User: The target is a UspA domain-containing protein from Myxococcia.

Target sequence: MIHHILVAIDGSQTSRKAARFAHDLAQQTGSRITLLFVLEPPRMLSLGFLDSEIISGPQRSPEELDAVRRMLDEVAADLPKAQVEKVVEIGRPADTIVSMADKLGADHIVVGARGLNPGGKWLLGSVSDRVVQHAGRPVTVVH

Starting nanobody, numbered sequentially along the chain: QVQLQESGGGLVQAGGSLRLSCAASGNTRSLYSMGWYRQAPGKEREFVAAITSSASNFYADSVKGRFTISRDNAKNTVYLQMNSLKPEDTAVYYCASISQFYWGQGTQVTVSS

Computed backbone of the complex, before any changes:
Amino acid sequence: MIHHILVAIDGSQTSRKAARFAHDLAQQTGSRITLLFVLEPPRMLSLGFLDSEIISGPQRSPEELDAVRRMLDEVAADLPKAQVEKVVEIGRPADTIVSMADKLGADHIVVGARGLNPGGKWLLGSVSDRVVQHAGRPVTVVH
Amino acid sequence: QVQLQESGGGLVQAGGSLRLSCAASGNTRSLYSMGWYRQAPGKEREFVAAITSSASNFYADSVKGRFTISRDNAKNTVYLQMNSLKPEDTAVYYCASISQFYWGQGTQVTVSS
Repeated sequence: MIHHILVAIDGSQTSRKAARFAHDLAQQTGSRITLLFVLEPPRMLSLGFLDSEIISGPQRSPEELDAVRRMLDEVAADLPKAQVEKVVEIGRPADTIVSMADKLGADHIVVGARGLNPGGKWLLGSVSDRVVQHAGRPVTVVH
Repeated sequence: QVQLQESGGGLVQAGGSLRLSCAASGNTRSLYSMGWYRQAPGKEREFVAAITSSASNFYADSVKGRFTISRDNAKNTVYLQMNSLKPEDTAVYYCASISQFYWGQGTQVTVSS
């Protein structure tokens, strides 16, 4: 039975769709929701050379943290009937999603798929694929 | 809802060391990633170091190799060991709960040449 849903949020429309799906699921099951945003360290490559534009600068400046706060508040505002907690953790996205699901006692993970990359190379995105492979619990991938 | 109290700041000569402490109280159940930021006179607040709930550490380039962040979860306390201090490390140092978007009051560190 589902009691606690972890949703990975990165500000994208697919992650917002993931949050809305989780909201509907939580209403049907009486579950609580954690919205997790993963701050990548500035010096880690995220997905490879073709995604080099994702290699971030200082994502932990006070201004960038405030932007993350505002984005999470916006997402939570779309989930008015749910019991929602907002969490930020630093790390590699997939590893952090899985480790935080363990730490928080989430019994279900919801992630957004990253649409088709140019050329179709990154099916489901590398983060969602890795989460599915390692979660040790049910995972819903939302398109 | 969480309260963060920094201590351990002060005046030190270049090359010296200080250890900052950040004691958390109140709602400490949501203390996941914690960090230290600093603000020098006339400059914007900048990242110094962070420690995750899994005890992974991250540092700004300017302090890497000289500063060490650590935590004692039993005491809800985060530490910043600052070695080989330089005058450019002079700043107010703020403890932060990154997950709760909250800052402490700050503690002054002054490094004299």

Advisor: All structures and outcomes here are computed predictions, not laboratory measurements.

User: Binder Thr52, in CDR2, rests against target Ile90. What's the likely effect of Thr52His?

Advisor: Likely a large loss in binding, so the starting design remains the parent. No reliable binding arrangement emerges, perhaps because histidine's ring is too bulky beside the target's Ile90 strand.

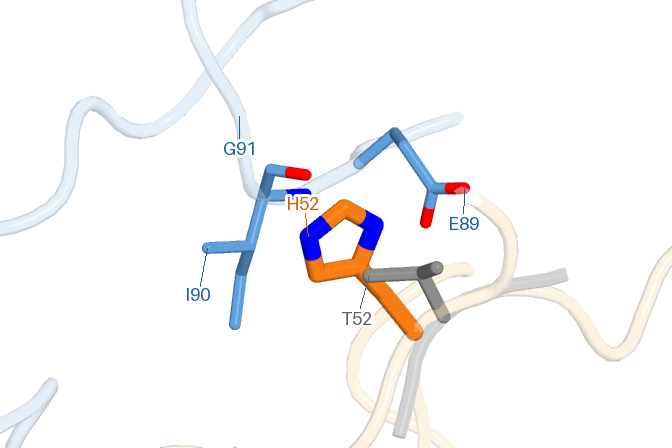
Thr52His near target Glu89, Ile90 and Gly91, with the old side chain gray, the new one orange and target residues blue. These views use one predicted model apiece and draw its polar contacts as dashes; a bond that most other predictions lack is treated as absent in the text.

User: Binder Ile98, in CDR3, grazes target Leu39, Leu65, Val88 and Ile90. I need a candidate at least as good as the parent. Does Ile98Thr clear that bar?

Advisor: No, it is predicted to fall far short. Threonine no longer reaches Leu39, and binder Ser30 and Tyr37 lose their hydrogen bonds to the target. A smaller, polar side chain probably fills this greasy patch poorly.

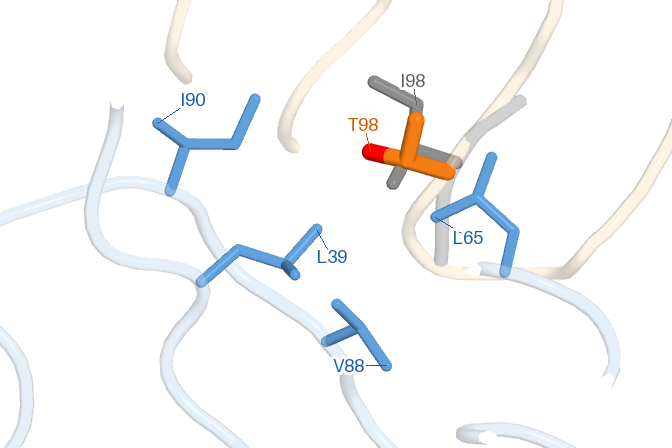
Ile98Thr with target Leu39, Leu65, Val88 and Ile90.

User: Binder Ser33, in CDR1, lies against target Glu89 and Ile90, hydrogen-bonding to Glu89 and the Ile90 backbone. Is binding lower or higher after Ser33Gly?

Advisor: Much lower, by prediction. Glycine keeps only its backbone hydrogen bond to Glu89, suggesting that serine's side chain anchors the loop to this target strand.

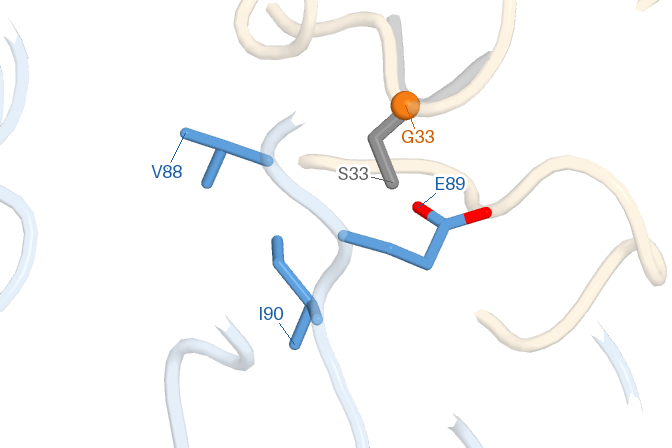
Ser33Gly with target Val88, Glu89 and Ile90.

User: Binder Ser53, in CDR2, hydrogen-bonds to target Glu89 and touches Lys103, while binder Thr52 meets target Ile90. What consequence does Thr52Ile + Ser53Arg have?

Advisor: Predicted binding becomes far weaker, with no dependable placement of the binder. Larger side chains may crowd the strand and disrupt bonding to Glu89, but neither edit can be blamed individually.

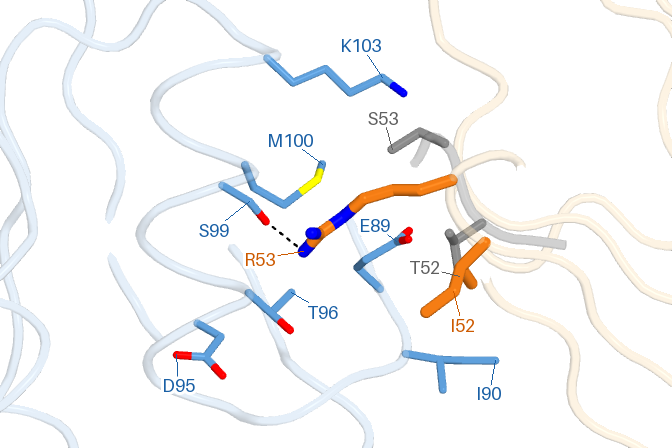
Thr52Ile + Ser53Arg with target residues including Glu89, Ile90 and Lys103.

User: Does Ser33Arg, replacing the serine bonded to target Glu89 and Ile90, make a better binder?

Advisor: No, a worse one is predicted. Arginine forms a salt bridge with Glu89 and touches Ile90, but the binder shifts, and its Ser53 loses a backbone hydrogen bond to Glu89. Pairing charges apparently cannot replace serine's close fit.

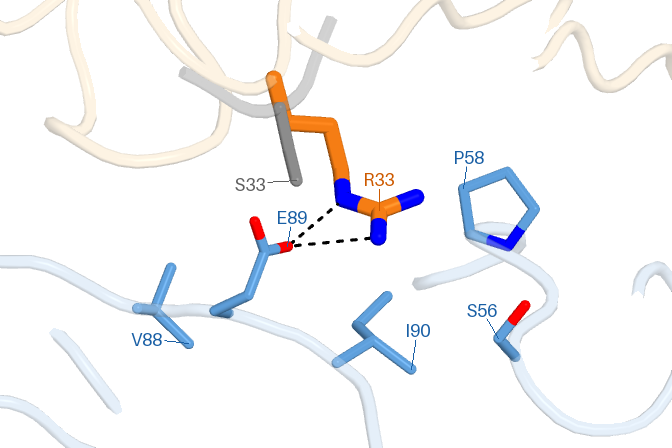
Ser33Arg with target Ser56, Pro58, Val88, Glu89 and Ile90.

User: Binder Ser99, in CDR3, hydrogen-bonds to the target's Val88 backbone, and binder Ser53 contacts target Glu89 and Lys103. What's the likely effect of Ser53Arg + Ser99Leu?

Advisor: Likely a large loss, and the complex is too uncertain to show contacts. Both edits trade a small hydrogen-bonding side chain for a bulky one, so either could be responsible.

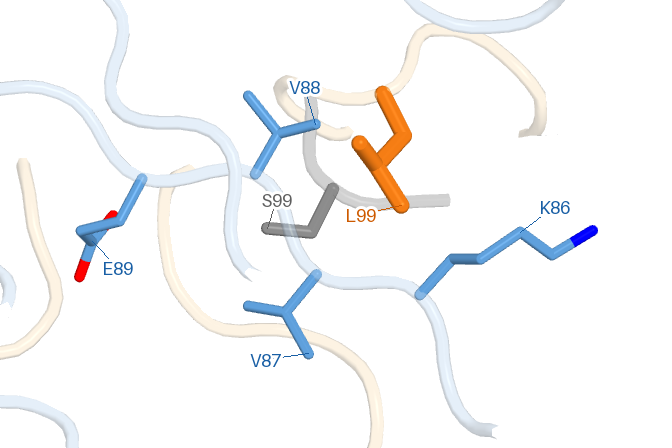
Ser99Leu near target Lys86 through Glu89, with the candidate overlaid on the parent's pose.

User: Ser99Leu alone replaces the serine bonded to target Val88. Is this candidate at least as good as the parent?

Advisor: No, it is expected to fall far short, again without a trustworthy docking position. This edit is therefore enough to do the damage, probably because leucine adds bulk and has no hydroxyl for the target backbone.

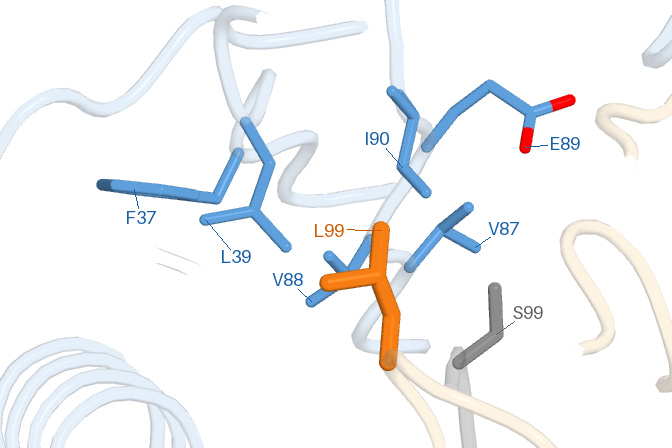
Ser99Leu overlaid on the parent's pose, near target Phe37, Leu39 and Val87 through Ile90.

User: In CDR2, binder Ala50 brushes target Ile90, and binder Ser54 has no lasting contact. Is binding lower or higher after Ala50Gln + Ser54Thr?

Advisor: Lower, in the prediction. Gln50 hydrogen-bonds to target Arg60 and leans on it and Ile90, while Thr54 stays unengaged. These added contacts don't explain the loss, and the edits' effects cannot be separated.

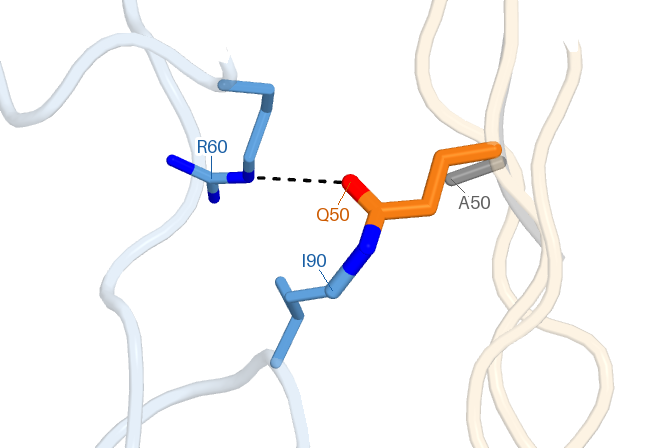
Ala50Gln with target Arg60 and Ile90.

User: What consequence does Ile98Leu have, given the isoleucine's light contact with target Leu39, Leu65, Val88 and Ile90?

Advisor: Essentially none for predicted binding, so the parent stays. Leucine sits more snugly against Leu65, Val88 and Ile90, and binder Ser99 now touches target Val87. A hydrophobic side chain of equal size seems to serve equally well.

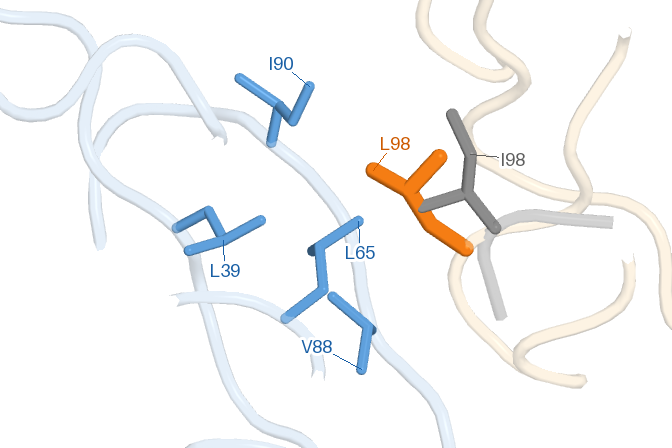
Ile98Leu with target Leu39, Leu65, Val88 and Ile90.

User: Binder Ser54 makes no consistent contact with the target. Does Ser54Asp make a better binder?

Advisor: No, it is predicted to be about the same and is not kept. Aspartate also finds no stable partner, which probably explains why the added charge matters little.

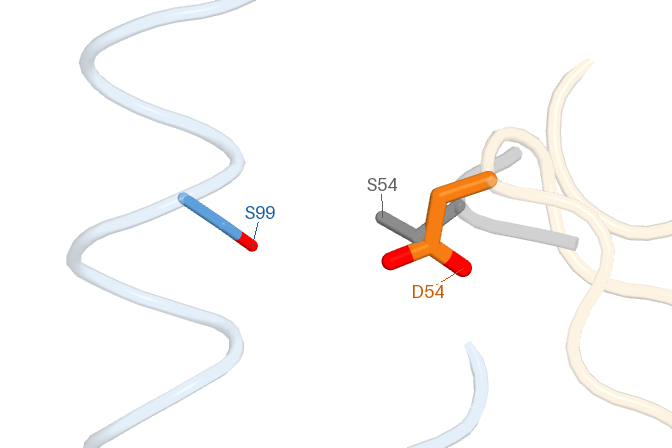
Binder edit Ser54Asp with the target's Ser99.

User: Binder Thr52 touches target Ile90, and binder Phe101, in CDR3, lies against target Leu65, Val68, Arg69, Leu72 and Val88. What's the likely effect of Thr52Ser + Phe101Ile?

Advisor: Likely a gain in binding, and this candidate becomes the parent. Ser52 only skims target Glu89 and Ile90, while Ile101 retains Leu65, Arg69 and Val88. Binder Ser99 now bonds to the Val88 backbone through its own backbone. Smaller side chains may let the loops settle against the strand, though neither edit can take the credit alone.

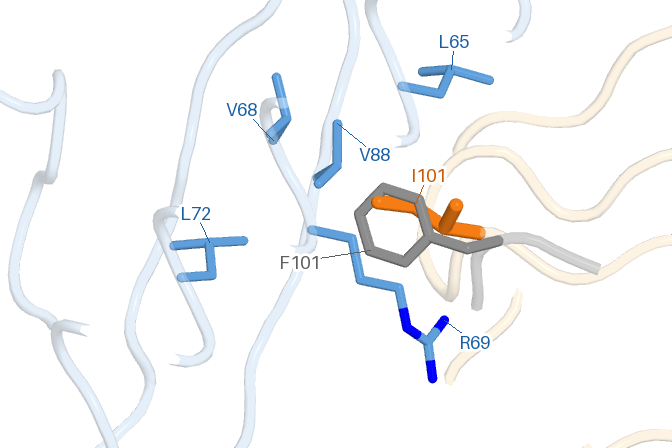
Phe101Ile with target Leu65, Val68, Arg69, Leu72 and Val88.

User: Binder Phe58, in CDR2, rests on target Pro41 and Ile90. Does Phe58Pro at least match the new parent?

Advisor: No, it is predicted to fall short. Proline makes no sustained target contact, and binder Tyr32 loses touch with target Val87. The likely cost is giving up the ring's contacts without a replacement, and proline may also strain the backbone.

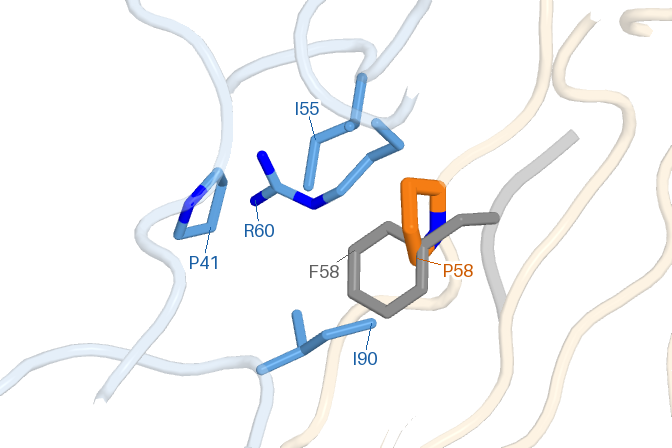
Phe58Pro with target Pro41, Ile55, Arg60 and Ile90.

User: Phe58Glu removes the same ring from target Pro41 and Ile90. Is binding lower or higher afterward?

Advisor: Higher, by prediction, so the edit joins the parent. Glu58 lies along target Arg60 and forms a salt bridge with it. Matching that loop's positive charge appears to be worth more than the aromatic contact.

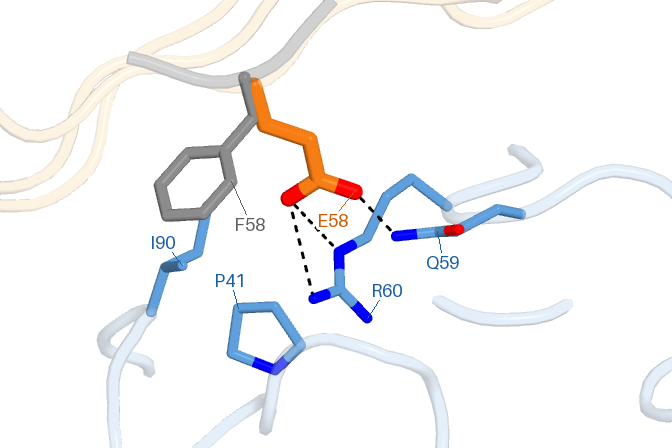
Phe58Glu with target Pro41, Gln59, Arg60 and Ile90.

User: Binder Ser56, in CDR2, has no regular partner on the target. What consequence does Ser56Phe have?

Advisor: Predicted binding becomes stronger, making this candidate the parent. The ring covers target Pro41, Ile90, Gly91 and Arg92, plausibly burying surface that serine cannot reach. Other contacts rearrange: binder Tyr32 gains a hydrogen bond to target Glu85 and binder Ile98 settles on target Leu65, while binder Ser99 loses its backbone-to-backbone bond with target Val88.

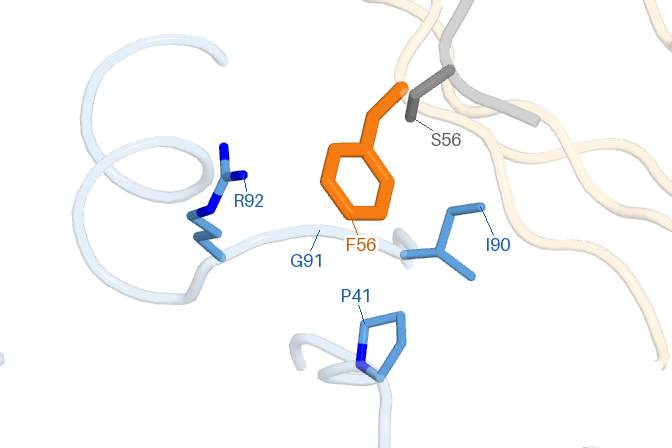
Ser56Phe with target Pro41, Ile90, Gly91 and Arg92.

User: With binder Ile98 now against target Leu65, does Ile98Val make a better binder?

Advisor: No, a far worse one is predicted. Valine touches target Ile90 instead, and binder Glu58 no longer lies closely against target Arg60. Since threonine also does badly and leucine is tolerated, this position seems to need sufficient size, and hydrophobicity alone is not enough.

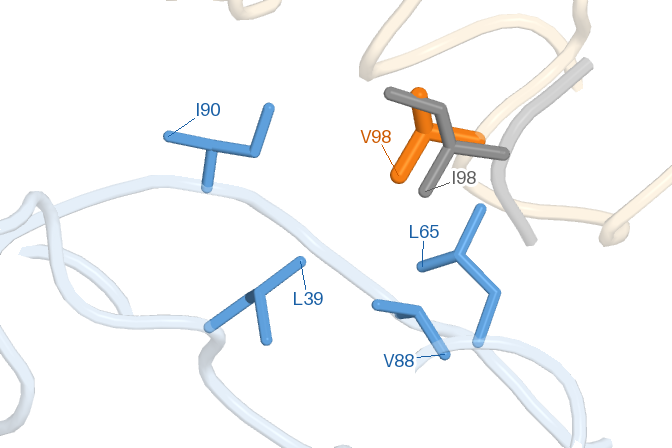
Ile98Val with target Leu39, Leu65, Val88 and Ile90.

User: Binder Ser53 still hydrogen-bonds to target Glu89 and touches Lys103. What's the likely effect of Ser53Thr?

Advisor: Likely no real change, so the parent keeps serine. Threonine preserves those contacts and also presses against Glu89. The shared hydroxyl probably does the work, with room for an extra methyl group.

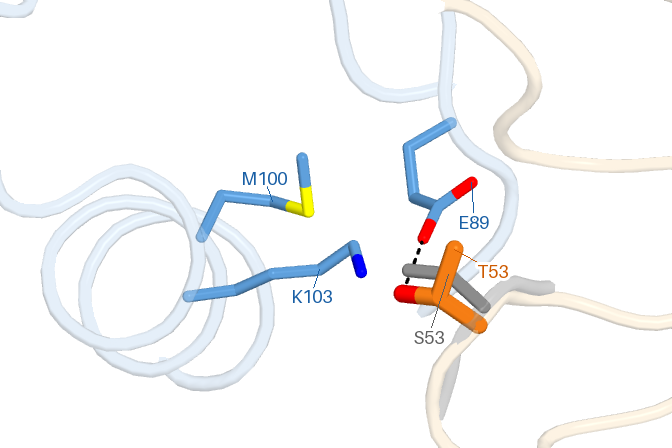
Ser53Thr with target Glu89, Met100 and Lys103.

User: Binder Ser33 remains bonded to target Glu89 and the Ile90 backbone. Does Ser33Arg clear the bar set by the current parent?

Advisor: No, it is predicted to fall far short. This time no credible complex emerges. Together with the glycine result, that suggests a tight site suited to a small hydrogen-bonding side chain.

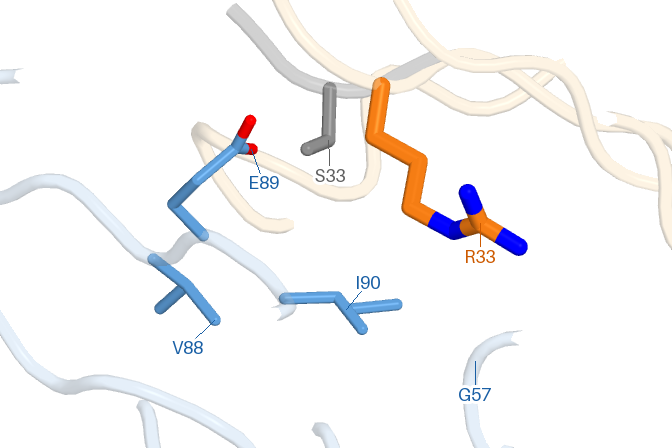
Ser33Arg with target Gly57, Val88, Glu89 and Ile90.

User: Which design comes out best overall?

Advisor: The one carrying Thr52Ser + Ser56Phe + Phe58Glu + Phe101Ile. It is predicted to bind far better than the starting design, with a confidently modelled interface.

Final sequence: QVQLQESGGGLVQAGGSLRLSCAASGNTRSLYSMGWYRQAPGKEREFVAAISSSAFNEYADSVKGRFTISRDNAKNTVYLQMNSLKPEDTAVYYCASISQIYWGQGTQVTVSS

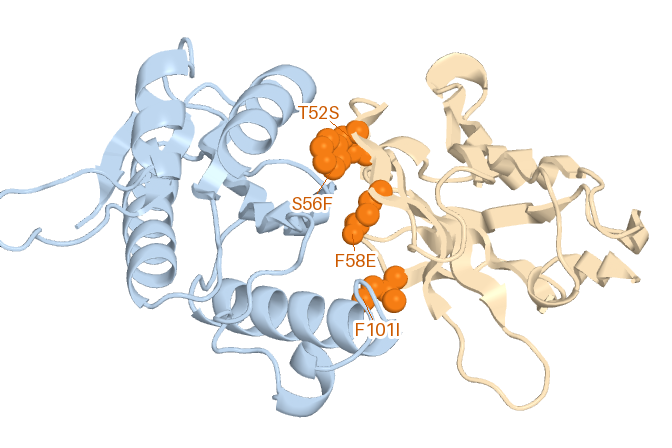
The final complex, with the target pale blue, the binder pale orange and side chains that differ from the start as orange spheres.

User: What does this target want from a binder?

Advisor: The predictions favor small hydroxyl-bearing side chains along the target strand around Val88, Glu89 and Ile90: serine at binder positions 33 and 99, and serine or threonine at 53.

Around those hydrogen bonds, they favor hydrophobic cover. That means isoleucine or leucine at binder position 98, near target Leu65, and phenylalanine at 56, over target Pro41 and Ile90. Glutamate at binder position 58 complements target Arg60, and binder Ser52 and Ile101 are favored as a pair. Binder Tyr32 also contacts target Val87, Met100 and Leu104, and framework Tyr37, Phe47 and Trp103 meet the target around Arg60 and Pro62, though no edit tests their importance.

The predictions argue against glycine or arginine at binder position 33, histidine at 52, proline at 58, valine or threonine at 98, and leucine at 99. They favor adding bulk where it reaches uncovered surface, while keeping the residues that hydrogen-bond to the strand small.